Biochemist: The target is the bacterial toxin CcdB. Where does the binder, a nanobody, sit on it?

Target sequence: MSQFCVYANADPASRRAVPCWLNVQSDLIDTVESRVVVPLLPPEQAGPLLTRLMPALPVAGETMVMDTAQITSVPMQMLGPQVANLSSERLLIIEALDFLTHGI

Starting nanobody: EVQLVESGGGLVQPGGSLTLSCAASGSIASINAIAWYRQAPGKKRELVAGISSDGSTNYMDSVKGRFTISRDNAKNSVYLQMNSLRAEDTAVYYCAAYDFRPSGNVYWGQGTLVTVSS

Modelled complex:
Amino acid sequence: MSQFCVYANADPASRRAVPCWLNVQSDLIDTVESRVVVPLLPPEQAGPLLTRLMPALPVAGETMVMDTAQITSVPMQMLGPQVANLSSERLLIIEALDFLTHGI
Amino acid sequence: EVQLVESGGGLVQPGGSLTLSCAASGSIASINAIAWYRQAPGKKRELVAGISSDGSTNYMDSVKGRFTISRDNAKNSVYLQMNSLRAEDTAVYYCAAYDFRPSGNVYWGQGTLVTVSS
Repeated sequence: MSQFCVYANADPASRRAVPCWLNVQSDLIDTVESRVVVPLLPPEQAGPLLTRLMPALPVAGETMVMDTAQITSVPMQMLGPQVANLSSERLLIIEALDFLTHGI
Repeated sequence: EVQLVESGGGLVQPGGSLTLSCAASGSIASINAIAWYRQAPGKKRELVAGISSDGSTNYMDSVKGRFTISRDNAKNSVYLQMNSLRAEDTAVYYCAAYDFRPSGNVYWGQGTLVTVSS
């Protein structure tokens, strides 16, 4: 599991609402059984709100919205196969996280 | 909407090789990821290998360097080449297709048994 990679949601109970997870946890931090992730939502579920808090990201040929305020920790078992590597979008992702935590 | 059928399981000696196939009833070109899972008796199902629509792959640590996942969109098939097989690789192997839209569905095959025994 690598930082800025996207994993399909392996949990059937939440998968309809959250198709995949963005791993935002640094590769230098090993929490063993879990990862800090942000839900990625289909644009139709995110509504018309476009902010630097909720950037649009390319995932496996689709556009997904980063739902930054719903940042959470999930067990490794909830992370399915890797579907994207968003390292090229890291500045956009980091800006959203910084806005969430610092307001700047 | 996609039906998956695994094949290629069987009995093999330790150190041997098998190729598993996952044949889809429809196009896999738009499927976001296809993965192989395995489940041994009395154990939880675990992700073995995955391949995304862009061709990116990932593997569980214990199979890295021994297993290779590949996909052929023209044949609507995904393969798992398993080399240097060990007794702990004994399991029923399932392929799963992750389709994010419209409903976030996952489609599962019925599984194929791999037994590694001397």

Structural biologist: On a patch spanning strands, loops and helices, including CcdB's A8, R15, P19, C20, E44, E62, P81 and V83. Numbering is sequential along each chain, with no antibody scheme. All structures and binding effects here are computed rather than measured.

Biochemist: The binder's F100, in CDR3, rests against the target's A8, P19, C20 and V83. Give me a call on F100→L: keep, cut, or indifferent?

Structural biologist: Keep; predicted binding improves, and this candidate becomes the baseline. Leucine holds P19, C20 and V83. The binder's N32 trades a hydrogen bond to target E62 for contact with V83, and its N58 leaves target Q82. A smaller, flexible side chain may fit this nonpolar patch more comfortably.

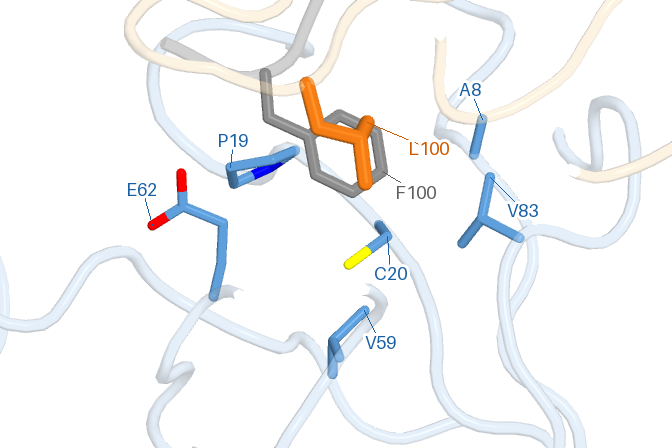
F100→L near A8, P19, C20 and V83, with the old side chain gray, the new one orange and target residues blue. Here and below, any dashes link polar atoms that lie close in one sampled model; only those that persist from model to model count as bonds in the text.

Biochemist: G104, in CDR3, only grazes target R15. I only have budget for mutations that improve binding. Does G104→R qualify?

Structural biologist: It doesn't; predicted binding drops sharply. No reliable pose emerges, but a long, positive side chain could plausibly crowd and repel the target's R15 and R16.

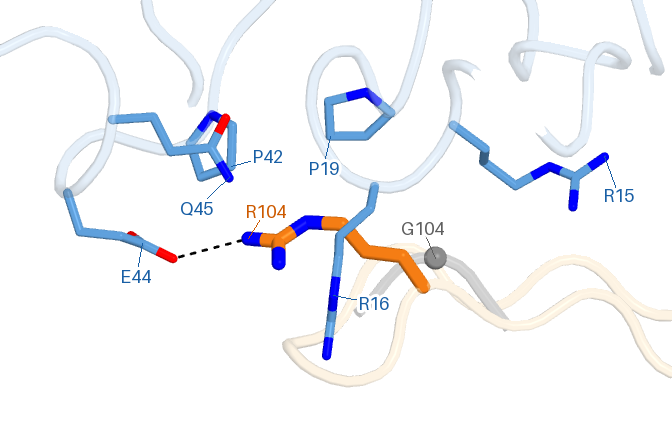
G104→R with target residues R15, R16, P19 and E44.

Biochemist: S52, in CDR2, touches target V83, and Y98, in CDR3, lies against target A8 and P81. In what direction, if any, would S52→H with Y98→Q move binding?

Structural biologist: Steeply downward in the prediction, with no trustworthy placement of the binder. Losing the aromatic ring or adding bulk beside V83 could be responsible; this candidate can't separate them.

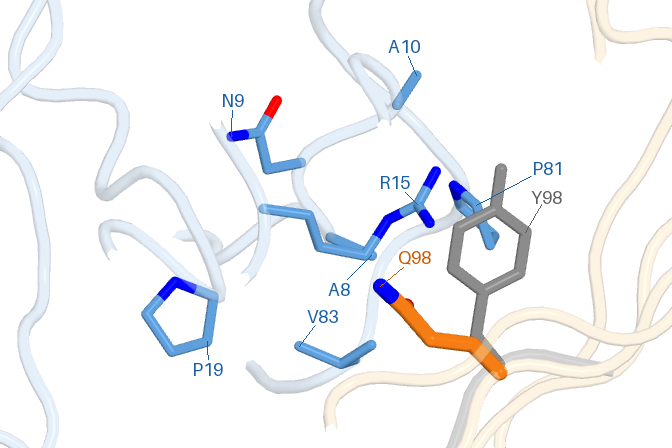
Y98→Q laid onto the baseline's pose, with target residues A8, P19, P81 and V83.

Biochemist: Back to the binder's G104 and its glancing contact with target R15. Choose one label for G104→A: beneficial, detrimental, or neutral.

Structural biologist: Beneficial, as modelled, so it joins L100 in the baseline. Alanine nestles against target R15 and P19. Its methyl group probably fills a small gap and may also steady the loop.

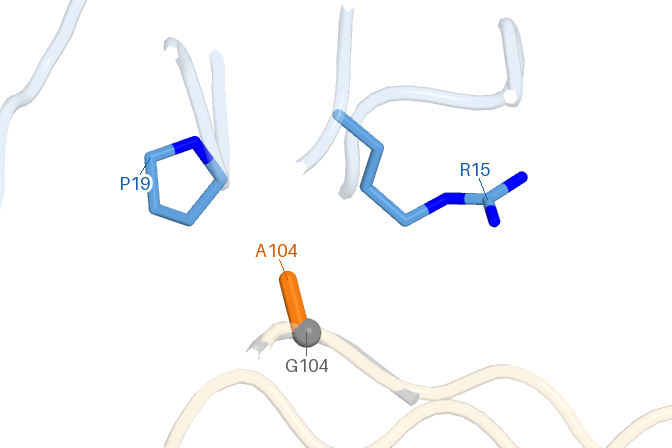
G104→A beside target residues R15 and P19.

Biochemist: So A104 now meets target R15 and P19. Before I put A104→D on the order sheet, does it hurt binding?

Structural biologist: Yes, predicted binding suffers. Aspartate touches target R15 and R16, but shows no salt bridge and loses P19. Nearby opposite charges apparently don't repay the lost nonpolar contact.

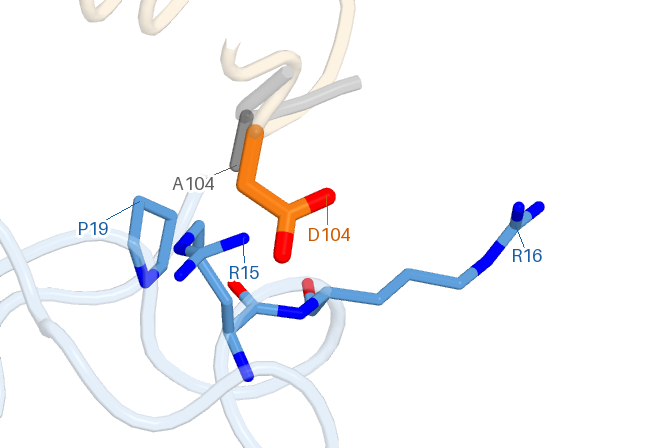
A104→D with target residues R15, R16 and P19.

Biochemist: In this baseline, the binder's L100 touches target A8, P19, C20 and V83. What does the reversal L100→F do to binding?

Structural biologist: It weakens predicted binding. The ring keeps those partners and adds target M64, while the binder's N32 loses V83. The extra bulk may disturb the neighbouring fit, so touching more residues needn't help.

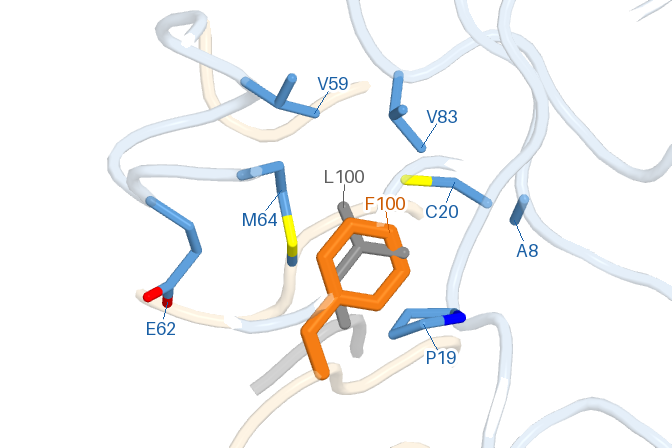
L100→F among target residues A8, P19, C20, M64 and V83.

Biochemist: The binder's S52 leans on target V83, while S103, in CDR3, has no lasting target contact. Your call on S52→A with S103→D: keep, cut, or indifferent?

Structural biologist: Keep; computed binding improves, and both enter the baseline. A52 still touches V83 and D103 has no steady partner, so the contacts don't explain the gain. Alanine may suit valine better, or the charge may help at a distance; neither mutation can take sole credit.

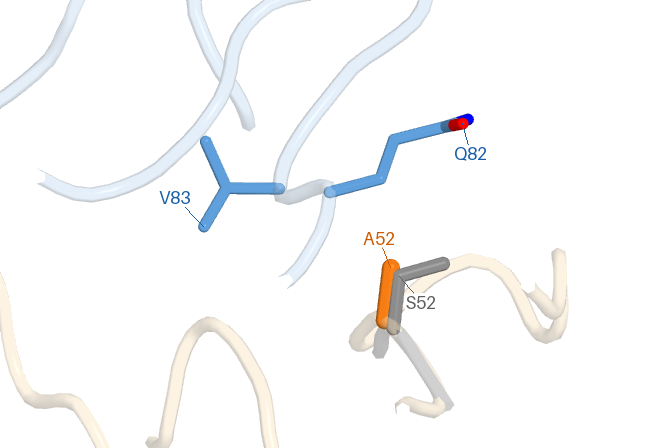
S52→A beside target residues Q82 and V83.

Biochemist: The binder's A104 still sits against target R15 and P19. Does A104→T qualify for my improvements-only budget?

Structural biologist: It doesn't; modelled binding goes down. Threonine keeps R15 but loses P19, and the binder's R101 loses its contact with target P42 and its salt bridge to E44. As with arginine and aspartate, the side chain may be too large or polar here.

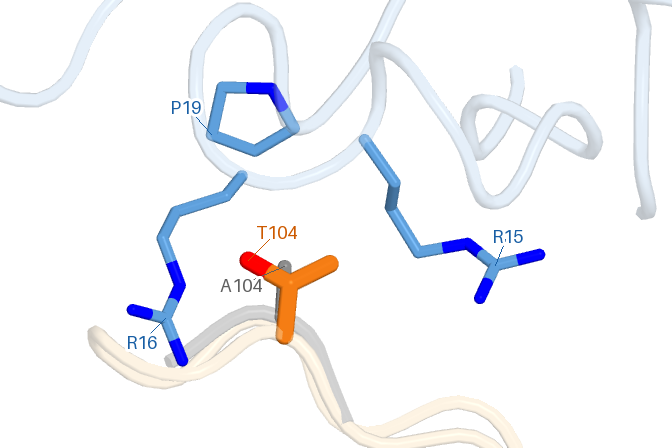
A104→T with target residues R15, R16 and P19.

Biochemist: The binder's A52 touches target V83, and its L100 touches P19, C20 and V83. Which way, if any, would A52→S with L100→F move binding?

Structural biologist: Downward, by prediction. Serine keeps V83, and phenylalanine adds target A8 and M64. The binder's N32 swaps V83 for a hydrogen bond to the target's A60 backbone, while R101 loses target P42 and A104 loses P19. This resembles the earlier disturbance by phenylalanine, though serine may contribute.

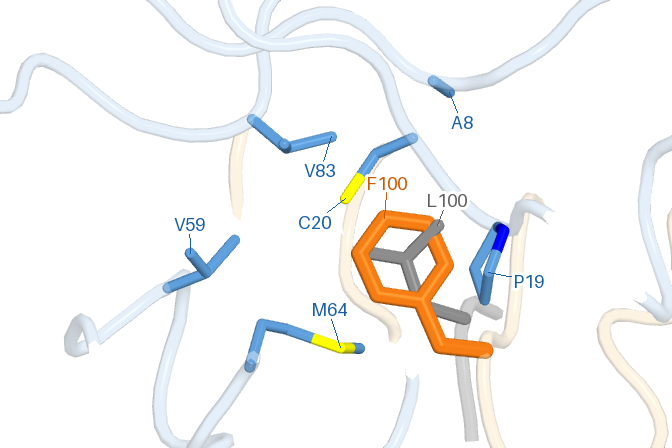
L100→F with target residues A8, P19, C20, M64 and V83.

Biochemist: N32, in CDR1, rests on target V83. Is N32→Y beneficial, detrimental, or neutral?

Structural biologist: Strongly detrimental in the prediction. Tyrosine merely brushes target A60 and V83. The binder's N58 gains a hydrogen bond to the target's Q82 backbone, but R101 loses target P42. The ring probably can't settle where the compact asparagine does.

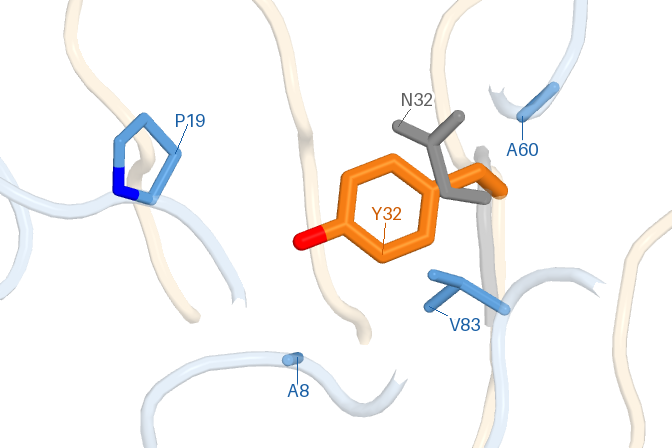
N32→Y near target residues A60 and V83.

Biochemist: Take that same N32 on target V83. Before I order N32→D, does it hurt binding?

Structural biologist: No, it's predicted to be essentially neutral, and the baseline keeps asparagine. Aspartate retains V83, and the binder's R101 picks up target M64. Size seems to matter more than charge here.

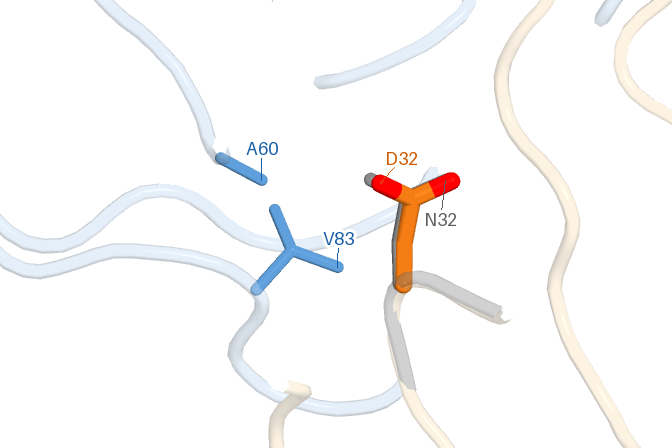
N32→D beside target residues A60 and V83.

Biochemist: In CDR1, N32 meets target V83 and A33 meets target P81. What does N32→Y with A33→W do to binding?

Structural biologist: It greatly weakens predicted binding, leaving no dependable pose. Two large rings probably overcrowd this area. Tyrosine alone is already damaging, so tryptophan's share is unknown.

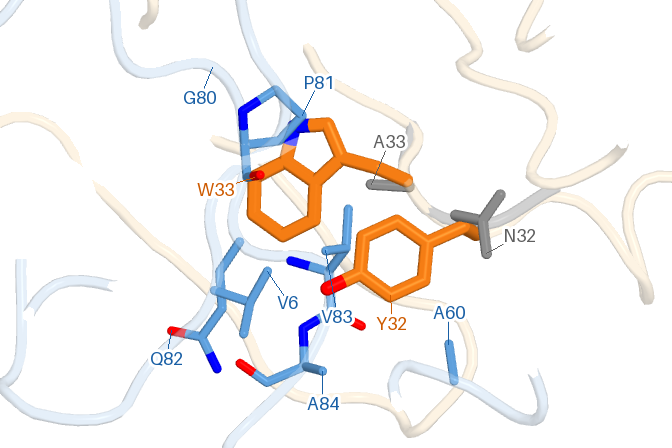
A33→W and N32→Y laid onto the baseline's pose, with target residues A60, P81, Q82 and V83.

Biochemist: V106, in CDR3, lies against target R15. Keep, cut, or indifferent on V106→L?

Structural biologist: Cut; expected binding worsens. Leucine leaves R15 for target A10 and P81. The binder's A33 shifts from P81 to V83, and its Y98 gains V83 and a hydrogen bond to the target's P19 backbone. Its N32 loses V83, and framework L47 loses target G80. The longer side chain seems to nudge the interface out of register.

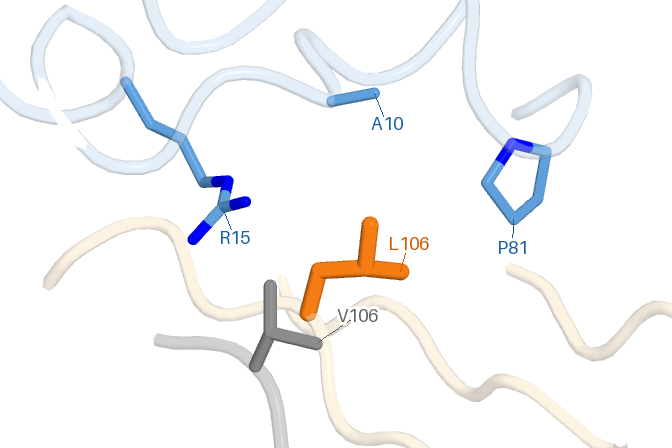
V106→L with target residues A10, R15 and P81.

Biochemist: The binder's N32 touches target V83, and its Y98 spans target A8 and P81. Does N32→F with Y98→I earn a place in my budget?

Structural biologist: It doesn't; computed binding falls a long way. Phenylalanine reaches target V59, A60, E62 and V83, but isoleucine keeps only P81. The binder's L47 gains P81 as A33 loses it, and R101 no longer packs against target P42 and E62. Bulk at 32, the missing ring at 98, or both could be responsible.

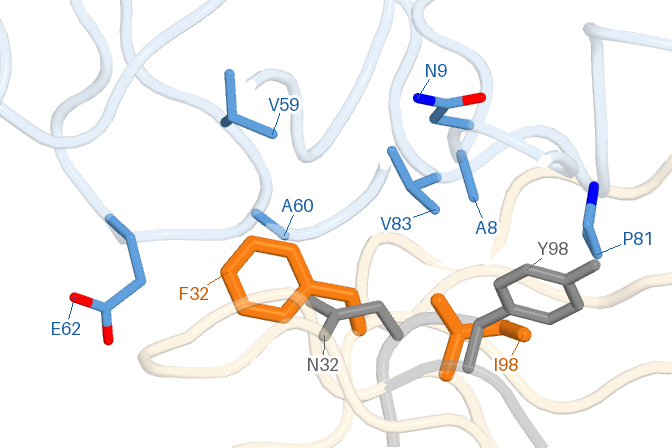
Y98→I and N32→F with target residues A8, V59, A60, E62, P81 and V83.

Biochemist: With the binder's Y98 on target A8 and P81, in what direction would Y98→E alone move binding?

Structural biologist: Far downward, as predicted, with no convincing pose. Glutamate puts a charge against a nonpolar surface, where shedding water is costly. This single mutation suggests that tyrosine's packing matters, consistent with the paired candidates that remove it.

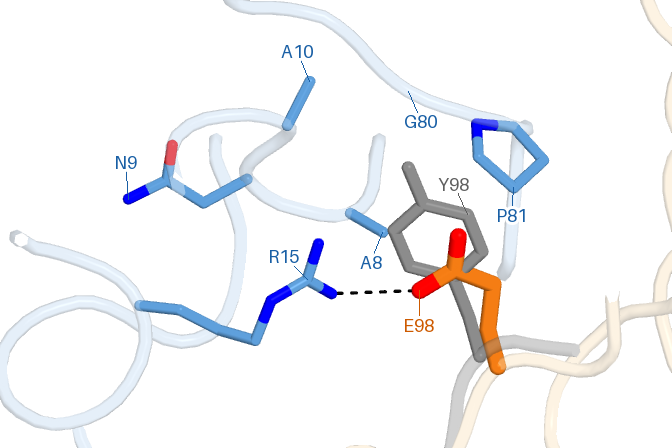
Y98→E with target residues A8, R15, G80 and P81.

Biochemist: The binder's L100 contacts target P19, C20 and V83. Which label fits L100→F alone, now that A52 and D103 are present?

Structural biologist: Detrimental, as modelled. The ring adds target A8, but the binder's N32, R101 and A104 lose target V83, P42 and P19, respectively. Those losses therefore don't require serine at 52, and leucine probably leaves its neighbours better seated.

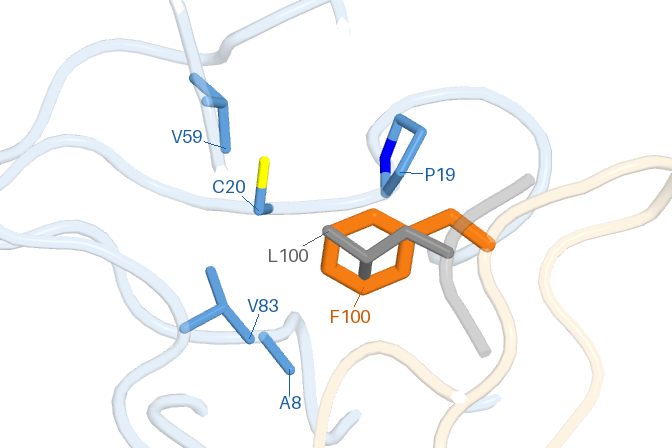
L100→F among target residues A8, P19, C20, V59 and V83.

Biochemist: The binder's V106 rests on target R15. Before V106→T goes on the order sheet, does it hurt binding?

Structural biologist: Yes, predicted binding suffers, although threonine hydrogen-bonds to R15. The binder's L100 and R101 gain target M64, but L47 loses target G80 and R101 loses P42. Taken with leucine, this suggests that valine's size and nonpolar character both count.

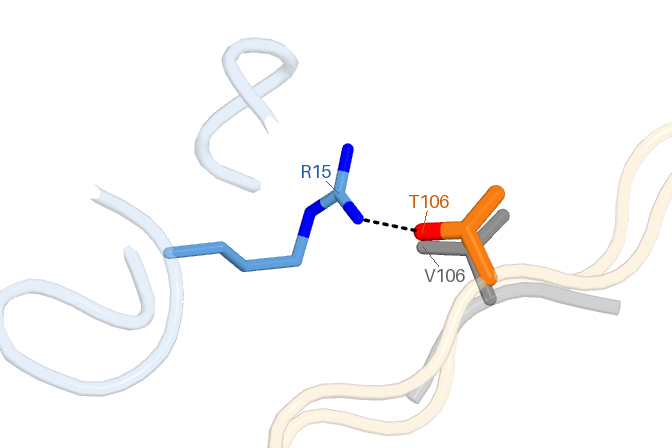
V106→T beside target residue R15.

Biochemist: Which design comes out best overall?

Structural biologist: The one carrying S52→A, F100→L, S103→D and G104→A. Its predicted binding is far better than the starting nanobody's, and its interface is modelled with confidence.

Final nanobody: EVQLVESGGGLVQPGGSLTLSCAASGSIASINAIAWYRQAPGKKRELVAGIASDGSTNYMDSVKGRFTISRDNAKNSVYLQMNSLRAEDTAVYYCAAYDLRPDANVYWGQGTLVTVSS

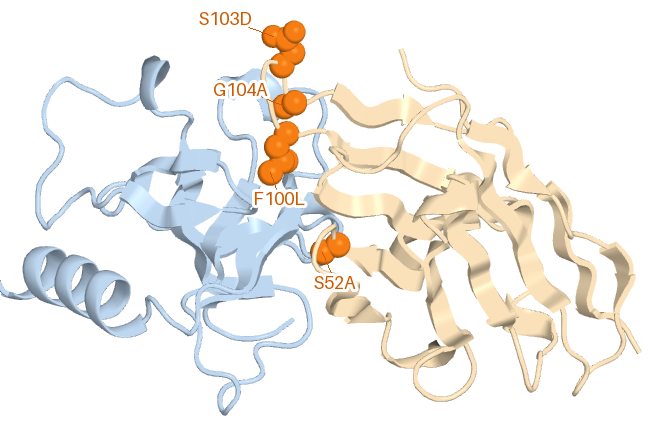
The whole final complex, with the target pale blue, the binder pale orange and side chains that differ from the start as orange spheres.

Biochemist: What does this target want from a binder?

Structural biologist: The predictions favor a closely fitted, largely nonpolar surface led by CDR3. That means tyrosine at 98 against target A8 and P81, leucine at 100 against P19, C20 and V83, alanine at 104 against R15 and P19, and valine at 106 against R15. The binder's R101, never mutated here, touches target P42 and E62 and forms a salt bridge with E44.

Around that core, the binder's A33 and A35 meet target P81, and its L47 meets G80. Beside target V83, the predictions favor compact residues: asparagine or aspartate at 32, and alanine at 52, whose gain is seen only together with D103. They argue against aromatic bulk at 32 or 100, removing the ring at 98, going beyond alanine's size at 104, and making 106 longer or polar, even when that brings a new contact or hydrogen bond.